The target is a DsrE family protein from Desulfurobacterium.

Target sequence: MKLAVVVGTNEVKRMRSALKFVNAAVTDSEVKLFILGECFKDKILDVEELHLKEAIESFLERGGKIYTCGTCIVVKKFIKDGEEGVCPLSTMEDLYEIIKWADKVIYF

Starting binder: SEFERIIRRFIRDFIEDDEEDFEDLLSQFAGILANSDEEDIRIVASVLSDFYGDYDEEEFLNLLLN

Predicted complex (target, then binder):
């Protein structure tokens, strides 16, 4: 299955849930995660940051793809520049192409 | 189906994360349910009824649609 997951939240619990979901899905599916806008722009990330980092690393290692159209603190803190499977300069046209590619679209 | 397996794995991982409760689980499905068709929502209700014996599939379906 080709799965697109779109995240448009500044809530850490929802981002954690989205990352749990894509990690659950990437085992059996091709998964693309698109992070809308500037997530967590004015938030302080603490102990929860470690859980986000581990989930991101696991997802990418299993062949997951991450797309973002803005400056995202999650991407900046936990993903090295040039990390394979990450597209940090994605556009709304890229999102449209991902939605066309997918068999299912899930929004968090 | 693949979607059912994904949902089972997601809920199992959620339950094994011992800091989450049932109300938190329902709130985490909000985005999934908002963009899912009726068939997918029924799959979620079916899986929830397997993990949580408090409600049957139709009761979970009613909770998820409201």
């Amino acid at each position: 299955m080709k799965l697109a997951v779109v995240v448009g939240t500044n809530e850490v619990k929802r981002m954690r849930s989205a990352l749990k979901f894509v990690n659950a899905a990437v085992t059996d599916s091709e998964v693309k995660l698109f992070i809308l806008g500037e997530c967590f722009k004015d938030k302080i990330l603490d102990v929860e940051e470690l859980h986000l980092k581990e989930a991101i690393e696991s997802f990418l290692e299993r062949g997951g793809k991450i797309y973002t159209c803005g400056t995202c603190i999650v991407v900046k803190k936990f993903i090295k520049d040039g990390e394979e499977g990450v597209c940090p300069l994605s556009t709304m046209e890229d999102l449209y192409e991902i939605i066309k590619w997918a068999d299912k679209v899930i929004y968090f | 189906s693949e979607f059912e397996r994904i949902i089972r794995r997601f809920i199992r991982d959620f339950i094994e994360d011992d800091e989450e409760d049932f109300e938190d689980l329902l709130s985490q499905f909000a985005g999934i349910l908002a963009n899912s068709d009726e068939e997918d929502i029924r799959i979620v209700a079916s899986v929830l009824s397997d993990f949580y014996g408090d409600y049957d599939e139709e009761e979970f379906l009613n909770l998820l649609l409201n």

All structures and outcomes here are computed, and none has been checked by experiment.

## Variant 1: R5L+I6L+D24G

How does R5L+I6L+D24G compare with the parent, the best design so far, which here is the starting binder?

It scores below the parent and is dropped. In the binder's first helix, L6 keeps I6's contacts with target F21 and A25 and adds A24. However, L5 loses the salt bridge to target D28, and G24, in the second helix, loses the one to target K13. These lost charge pairs are the likely cost.

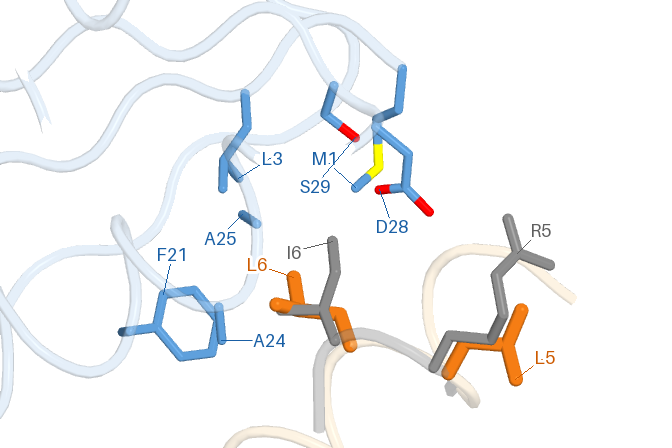
I6L and R5L near target F21, A24, A25 and D28, with old side chains gray, new ones orange and target residues blue. Only one of the repeated predictions is pictured each time, with dashes for its possible hydrogen bonds; the discussion ignores those that don't recur across predictions.

## Variant 2: Q28S

What does Q28S do in the binder's second helix?

The score stays about level, so the parent is kept. Serine preserves the hydrogen bond to target S17 but no longer packs against it, which suggests that glutamine's extra length is dispensable.

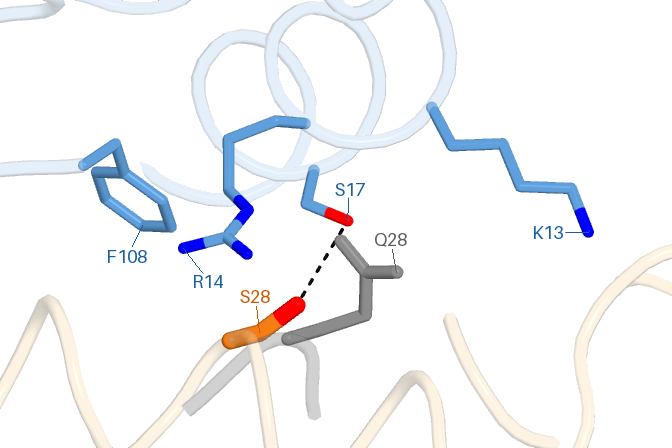
Q28S beside target R14, S17 and F108.

## Variant 3: E20F

How does E20F, in the loop after the binder's first helix, affect the prediction?

This variant is predicted to bind far more tightly and becomes the parent. Glutamate made no lasting contact, whereas phenylalanine lies against target K13, R16 and K20. Though charged at their tips, these residues have long hydrocarbon stems that probably suit an aromatic ring. Binder D13 and F14 also come into contact with target K20, D13 through a salt bridge.

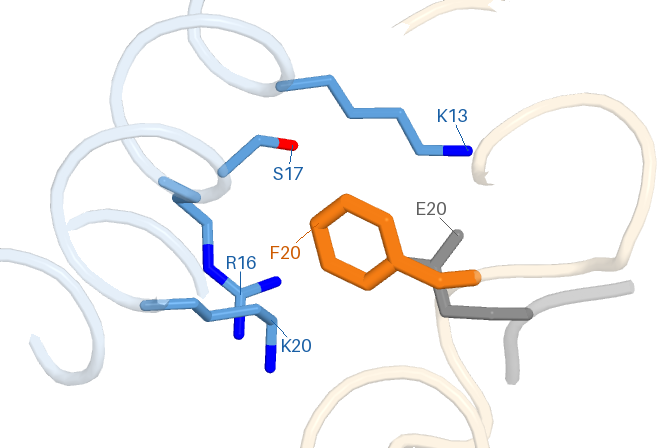
E20F among target K13, R16 and K20.

## Variant 4: E2T+S27E+G31I

Where does E2T+S27E+G31I place?

It scores above the parent and takes its place. Binder T2 still touches target M1, without glutamate's hydrogen bond to its backbone. In the second helix, E27 has no stable partner, like the serine before it. G31 only grazed target Y107, while I31 rests against target F108. That hydrophobic contact could explain the gain, although no replacement is tested alone.

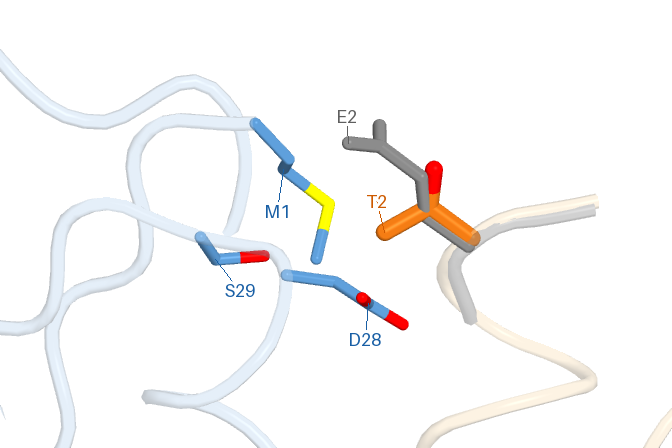
E2T near target M1, D28 and S29.

## Variant 5: F3D

What follows from F3D, near the start of the binder's first helix?

Predicted binding hardly changes, and F3 stays. The ring lay along target K104, and aspartate forms a salt bridge with it instead. Engaging the lysine's stem or its charge seems to serve about equally well.

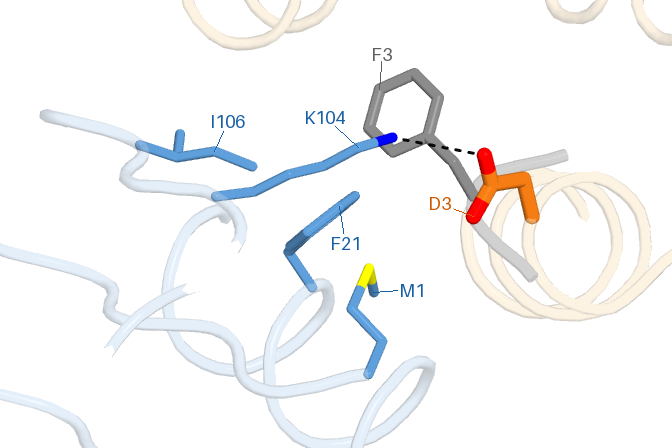
F3D near target K104 and I106.

## Variant 6: D13H

How does the binder fare with D13H in its first helix?

It scores on a par with the parent and is not adopted. Histidine gives up the salt bridge to target K20 but still touches that residue and reaches target N23 and A24. The broader contact may offset the lost charge pair.

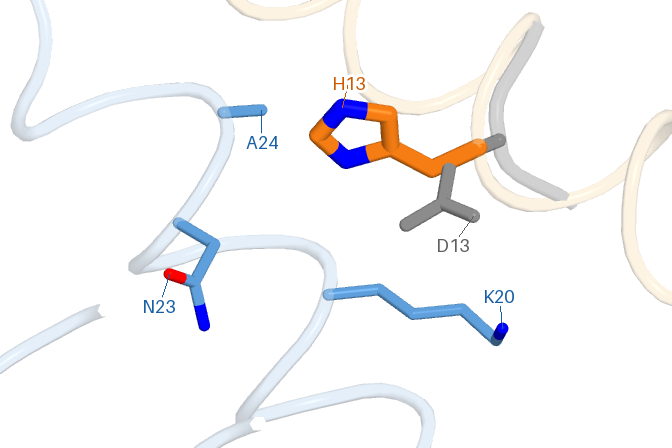
D13H beside target K20, N23 and A24.

## Variant 7: I6T

What is the effect of I6T in the same helix?

The score barely moves, leaving the parent in place. Threonine is smaller and more polar than isoleucine, but it is similarly branched and covers the same target residues: F21, A24 and A25.

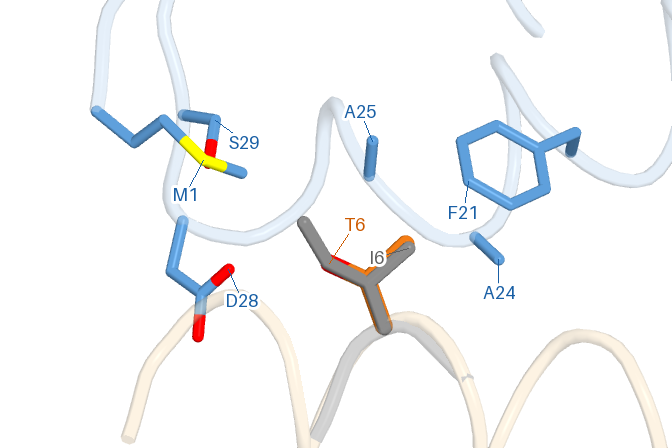
I6T facing target F21, A24 and A25.

## Variant 8: F20W

What happens with F20W in the binder's loop?

The two designs score about alike, so F20 remains. Tryptophan keeps the contacts with target K13, R16 and K20 and adds S17, while binder E19 loses a backbone hydrogen bond to target K13. The larger ring appears to fit without adding any net benefit.

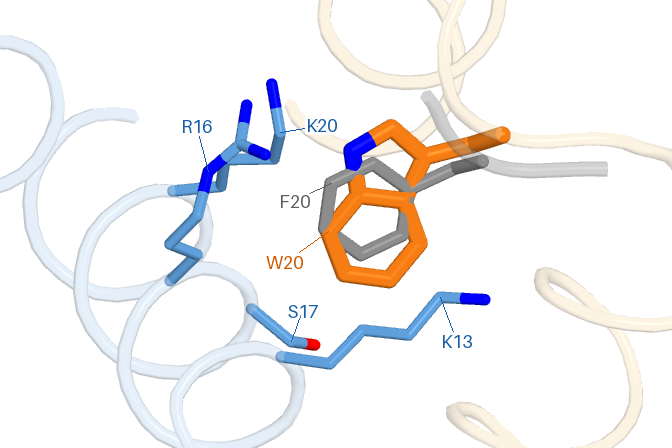
F20W among target K13, R16, S17 and K20.

## Variant 9: D17Y

How does D17Y, in the same loop, compare?

Predicted binding is far weaker, and the variant is discarded. Aspartate formed salt bridges with target R16 and K20, whereas tyrosine only brushes K20. Binder D13 also loses hold of target K20, and E19 loses its hydrogen bond to target K13. The negative charge probably anchors this whole stretch.

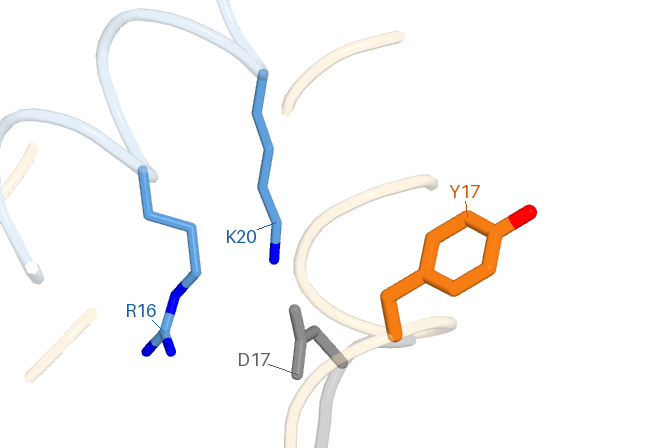
D17Y near target R16 and K20.

## Variant 10: I6L

What does I6L do on its own?

It makes no clear difference to the score and is not kept. Leucine still meets target F21 and A25, though not A24. The parent has changed since variant 1, but this points to R5L or D24G as the source of that earlier loss.

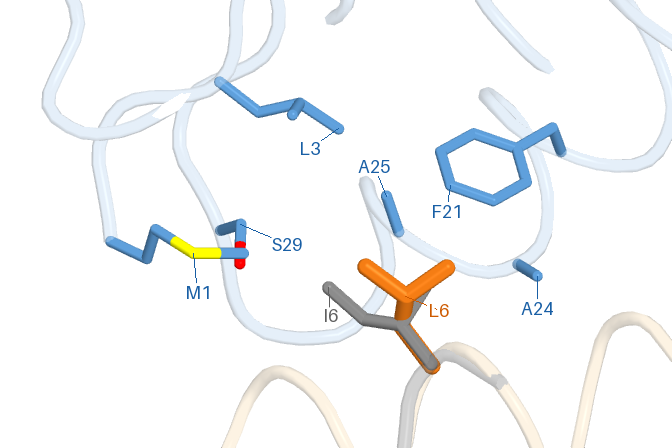
I6L facing target F21, A24 and A25.

## Variant 11: D17M

How does the binder's loop respond to D17M?

The variant scores far below the parent, which retains D17. Flexible methionine does lie against target K20, but it cannot form salt bridges with K20 or R16. Binder D13 and E19 lose the same contacts as with tyrosine. Hydrophobic contact seems a poor substitute for charge here.

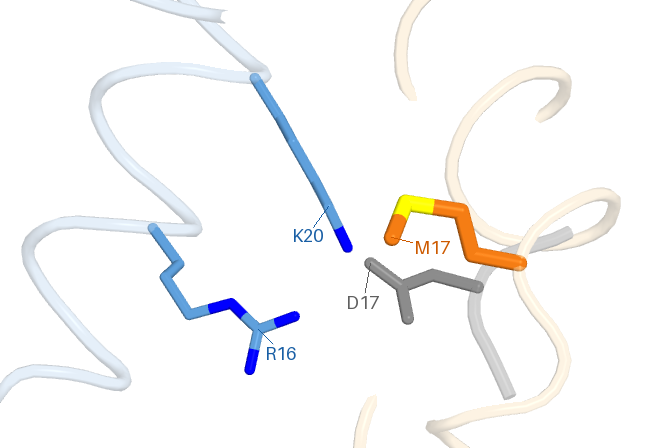
D17M near target R16 and K20.

## Variant 12: R9K+F20W+D40L

What comes of combining R9K+F20W+D40L?

The combination is predicted to bind far more weakly and is set aside. Binder K9 keeps the salt bridge to target D28, but its hydrogen bond moves from the backbone of target A24 to T27. W20 covers the same residues as F20. In the third helix, L40 loses the salt bridge to target K104 and only skims I106. Since F20W alone was neutral, suspicion falls on R9K, D40L or both.

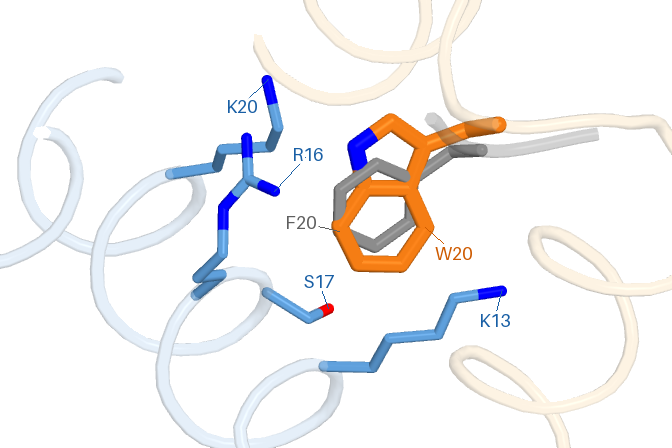
F20W with target K13, R16 and K20.

## Variant 13: F20Q+I32T+D40N

How does F20Q+I32T+D40N score?

It falls far below the parent and is rejected. Binder Q20 makes only glancing contact where the ring sat. In the second helix, T32 trades hydrophobic contact with target I106 and F108 for a hydrogen bond to the backbone of Y107. N40 has a hydrogen bond to target K104 in place of a salt bridge. Any of these could contribute.

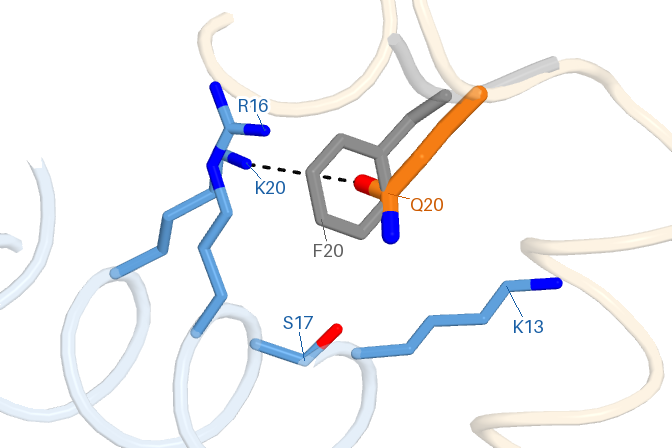
F20Q near target K13, S17 and K20.

## Variant 14: F20P

What does F20P do to predicted binding?

It weakens it, so the parent stands. Proline restricts the backbone and makes none of the ring's contacts with target K13, R16 and K20. The salt bridges also shift: binder D18 pairs with target R16 and K20, while D13 loses K20 and D17 loses R16. The new pairs apparently do not make up the difference.

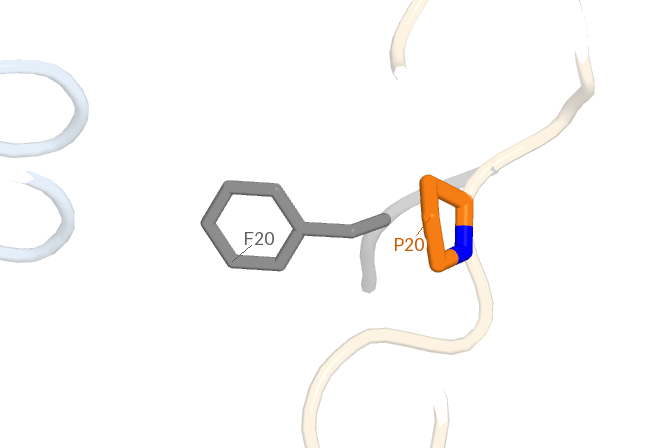
F20P, with the old binder laid onto the new pose and no target residue close enough to be drawn.

## Variant 15: D13Y+F14D+E19D

How does D13Y+F14D+E19D fare, spanning the binder's first helix and loop?

It scores below the parent and goes no further. Y13 leaves target K20 for N23 and A24, while D14 forms a salt bridge with K20, which F14 barely reached. The shorter D19 loses both the salt bridge to target R16 and the backbone hydrogen bond to K13. Binder F20 also slips off those two residues, so a loosened loop may be responsible.

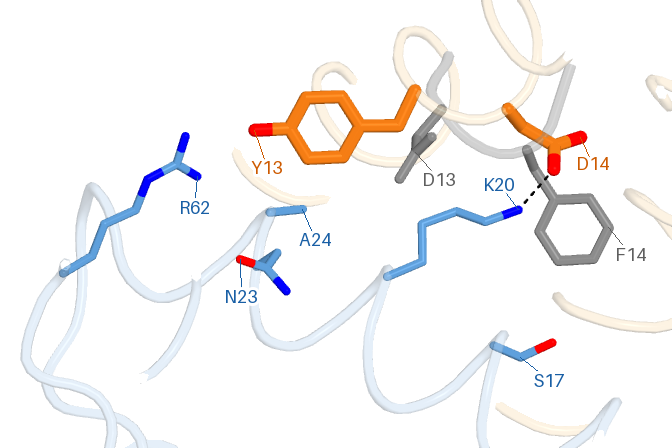
D13Y and F14D near target K20, N23 and A24.

## Variant 16: I7M+Q28S+E38L

What is the outcome of I7M+Q28S+E38L?

The score is much the same, and the parent continues. In the first helix, M7 touches target F21 as isoleucine did. S28 keeps the hydrogen bond to target S17 but stops packing against S17 and F108. Binder position 38, in the third helix, has no lasting target contact with either side chain.

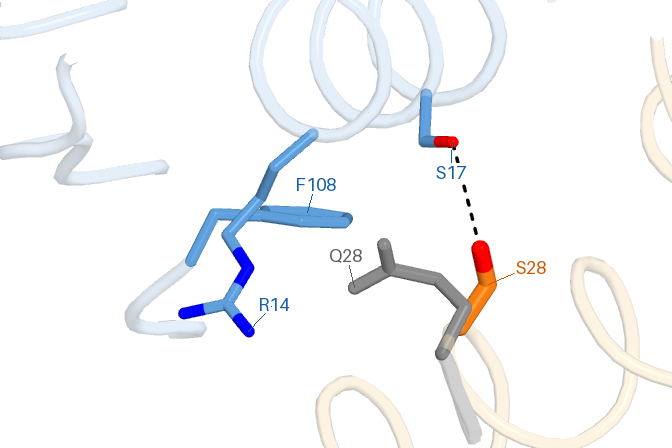
Q28S near target R14, S17 and F108.

## Variant 17: I7M+F10M+D17N

Where does I7M+F10M+D17N stand against the parent?

Far weaker binding is predicted, and none of it is carried forward. Binder M7 still meets target F21, and M10 meets K20 and F21, as before. N17 resembles aspartate in shape but is uncharged, and it loses the salt bridges to target R16 and K20. That fits the other losses at position 17, although F10M may share the blame.

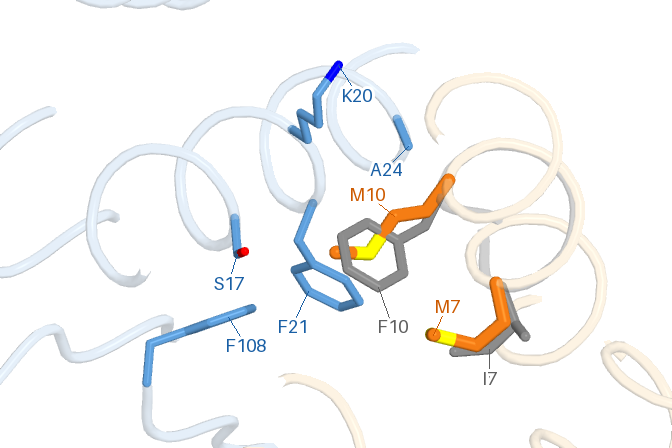
F10M and I7M near target K20, F21 and F108.

## Variant 18: L33V

What does L33V change in the binder's second helix?

It scores above the parent and replaces it. Neither leucine nor valine makes lasting contact with the target, so direct contacts do not explain the gain. Binder F14, D24 and I32 pick up packing against target K20, K13 and F21, respectively, perhaps through a small shift in the fold.

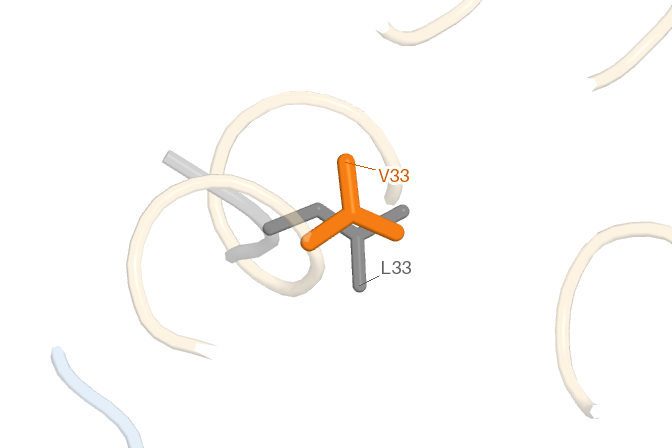
L33V, with no target residue close enough to be drawn.

## Variant 19: D37P+S49K+F60H

How does the design respond to D37P+S49K+F60H?

It scores far below the parent and is dropped. None of the three original residues had a lasting target contact. P37, in a loop, just grazes target K104, while K49 and H60, in the third and fourth helices, stay out of contact. Binder N35 loses touch with target Y107. The contacts explain little, and a disturbed binder fold is one possibility.

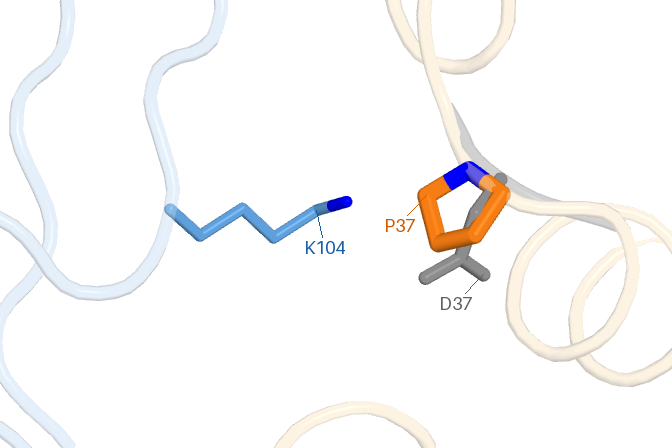
D37P near target K104.

## What the predictions favor

The best design is variant 18, which carries E2T+E20F+S27E+G31I+L33V. It scores far above the starting binder, and its interface is predicted with confidence.

Final binder: STFERIIRRFIRDFIEDDEFDFEDLLEQFAIIVANSDEEDIRIVASVLSDFYGDYDEEEFLNLLLN

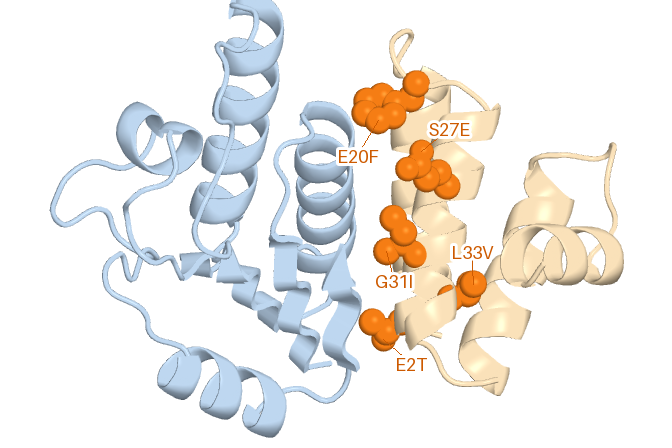
The final complex, with the target pale blue, the binder pale orange and side chains that differ from the start as orange spheres.

The predictions favor both aromatic contact and negative charge against target K13, R16 and K20. Binder position 20 does best with phenylalanine or tryptophan, and position 17 with aspartate, supported by acidic residues at 19 and 24.

The target's hydrophobic surface at F21, A24, A25, I106 and F108 is covered by binder I6, F10, I31 and I32. Position 6 also accepts leucine or threonine. Around this surface, the best design pairs R5 and R9 with target D28, and D40 with target K104, although these positions were only changed in combinations. There is some freedom at binder positions 3, 13 and 28, and valine is favored over leucine at 33.

The clearest things to avoid are an uncharged residue at binder position 17 and the loss of the ring at 20. Variants that remove the salt bridges at 5, 24 or 40 also score lower, and even positions away from the target call for care.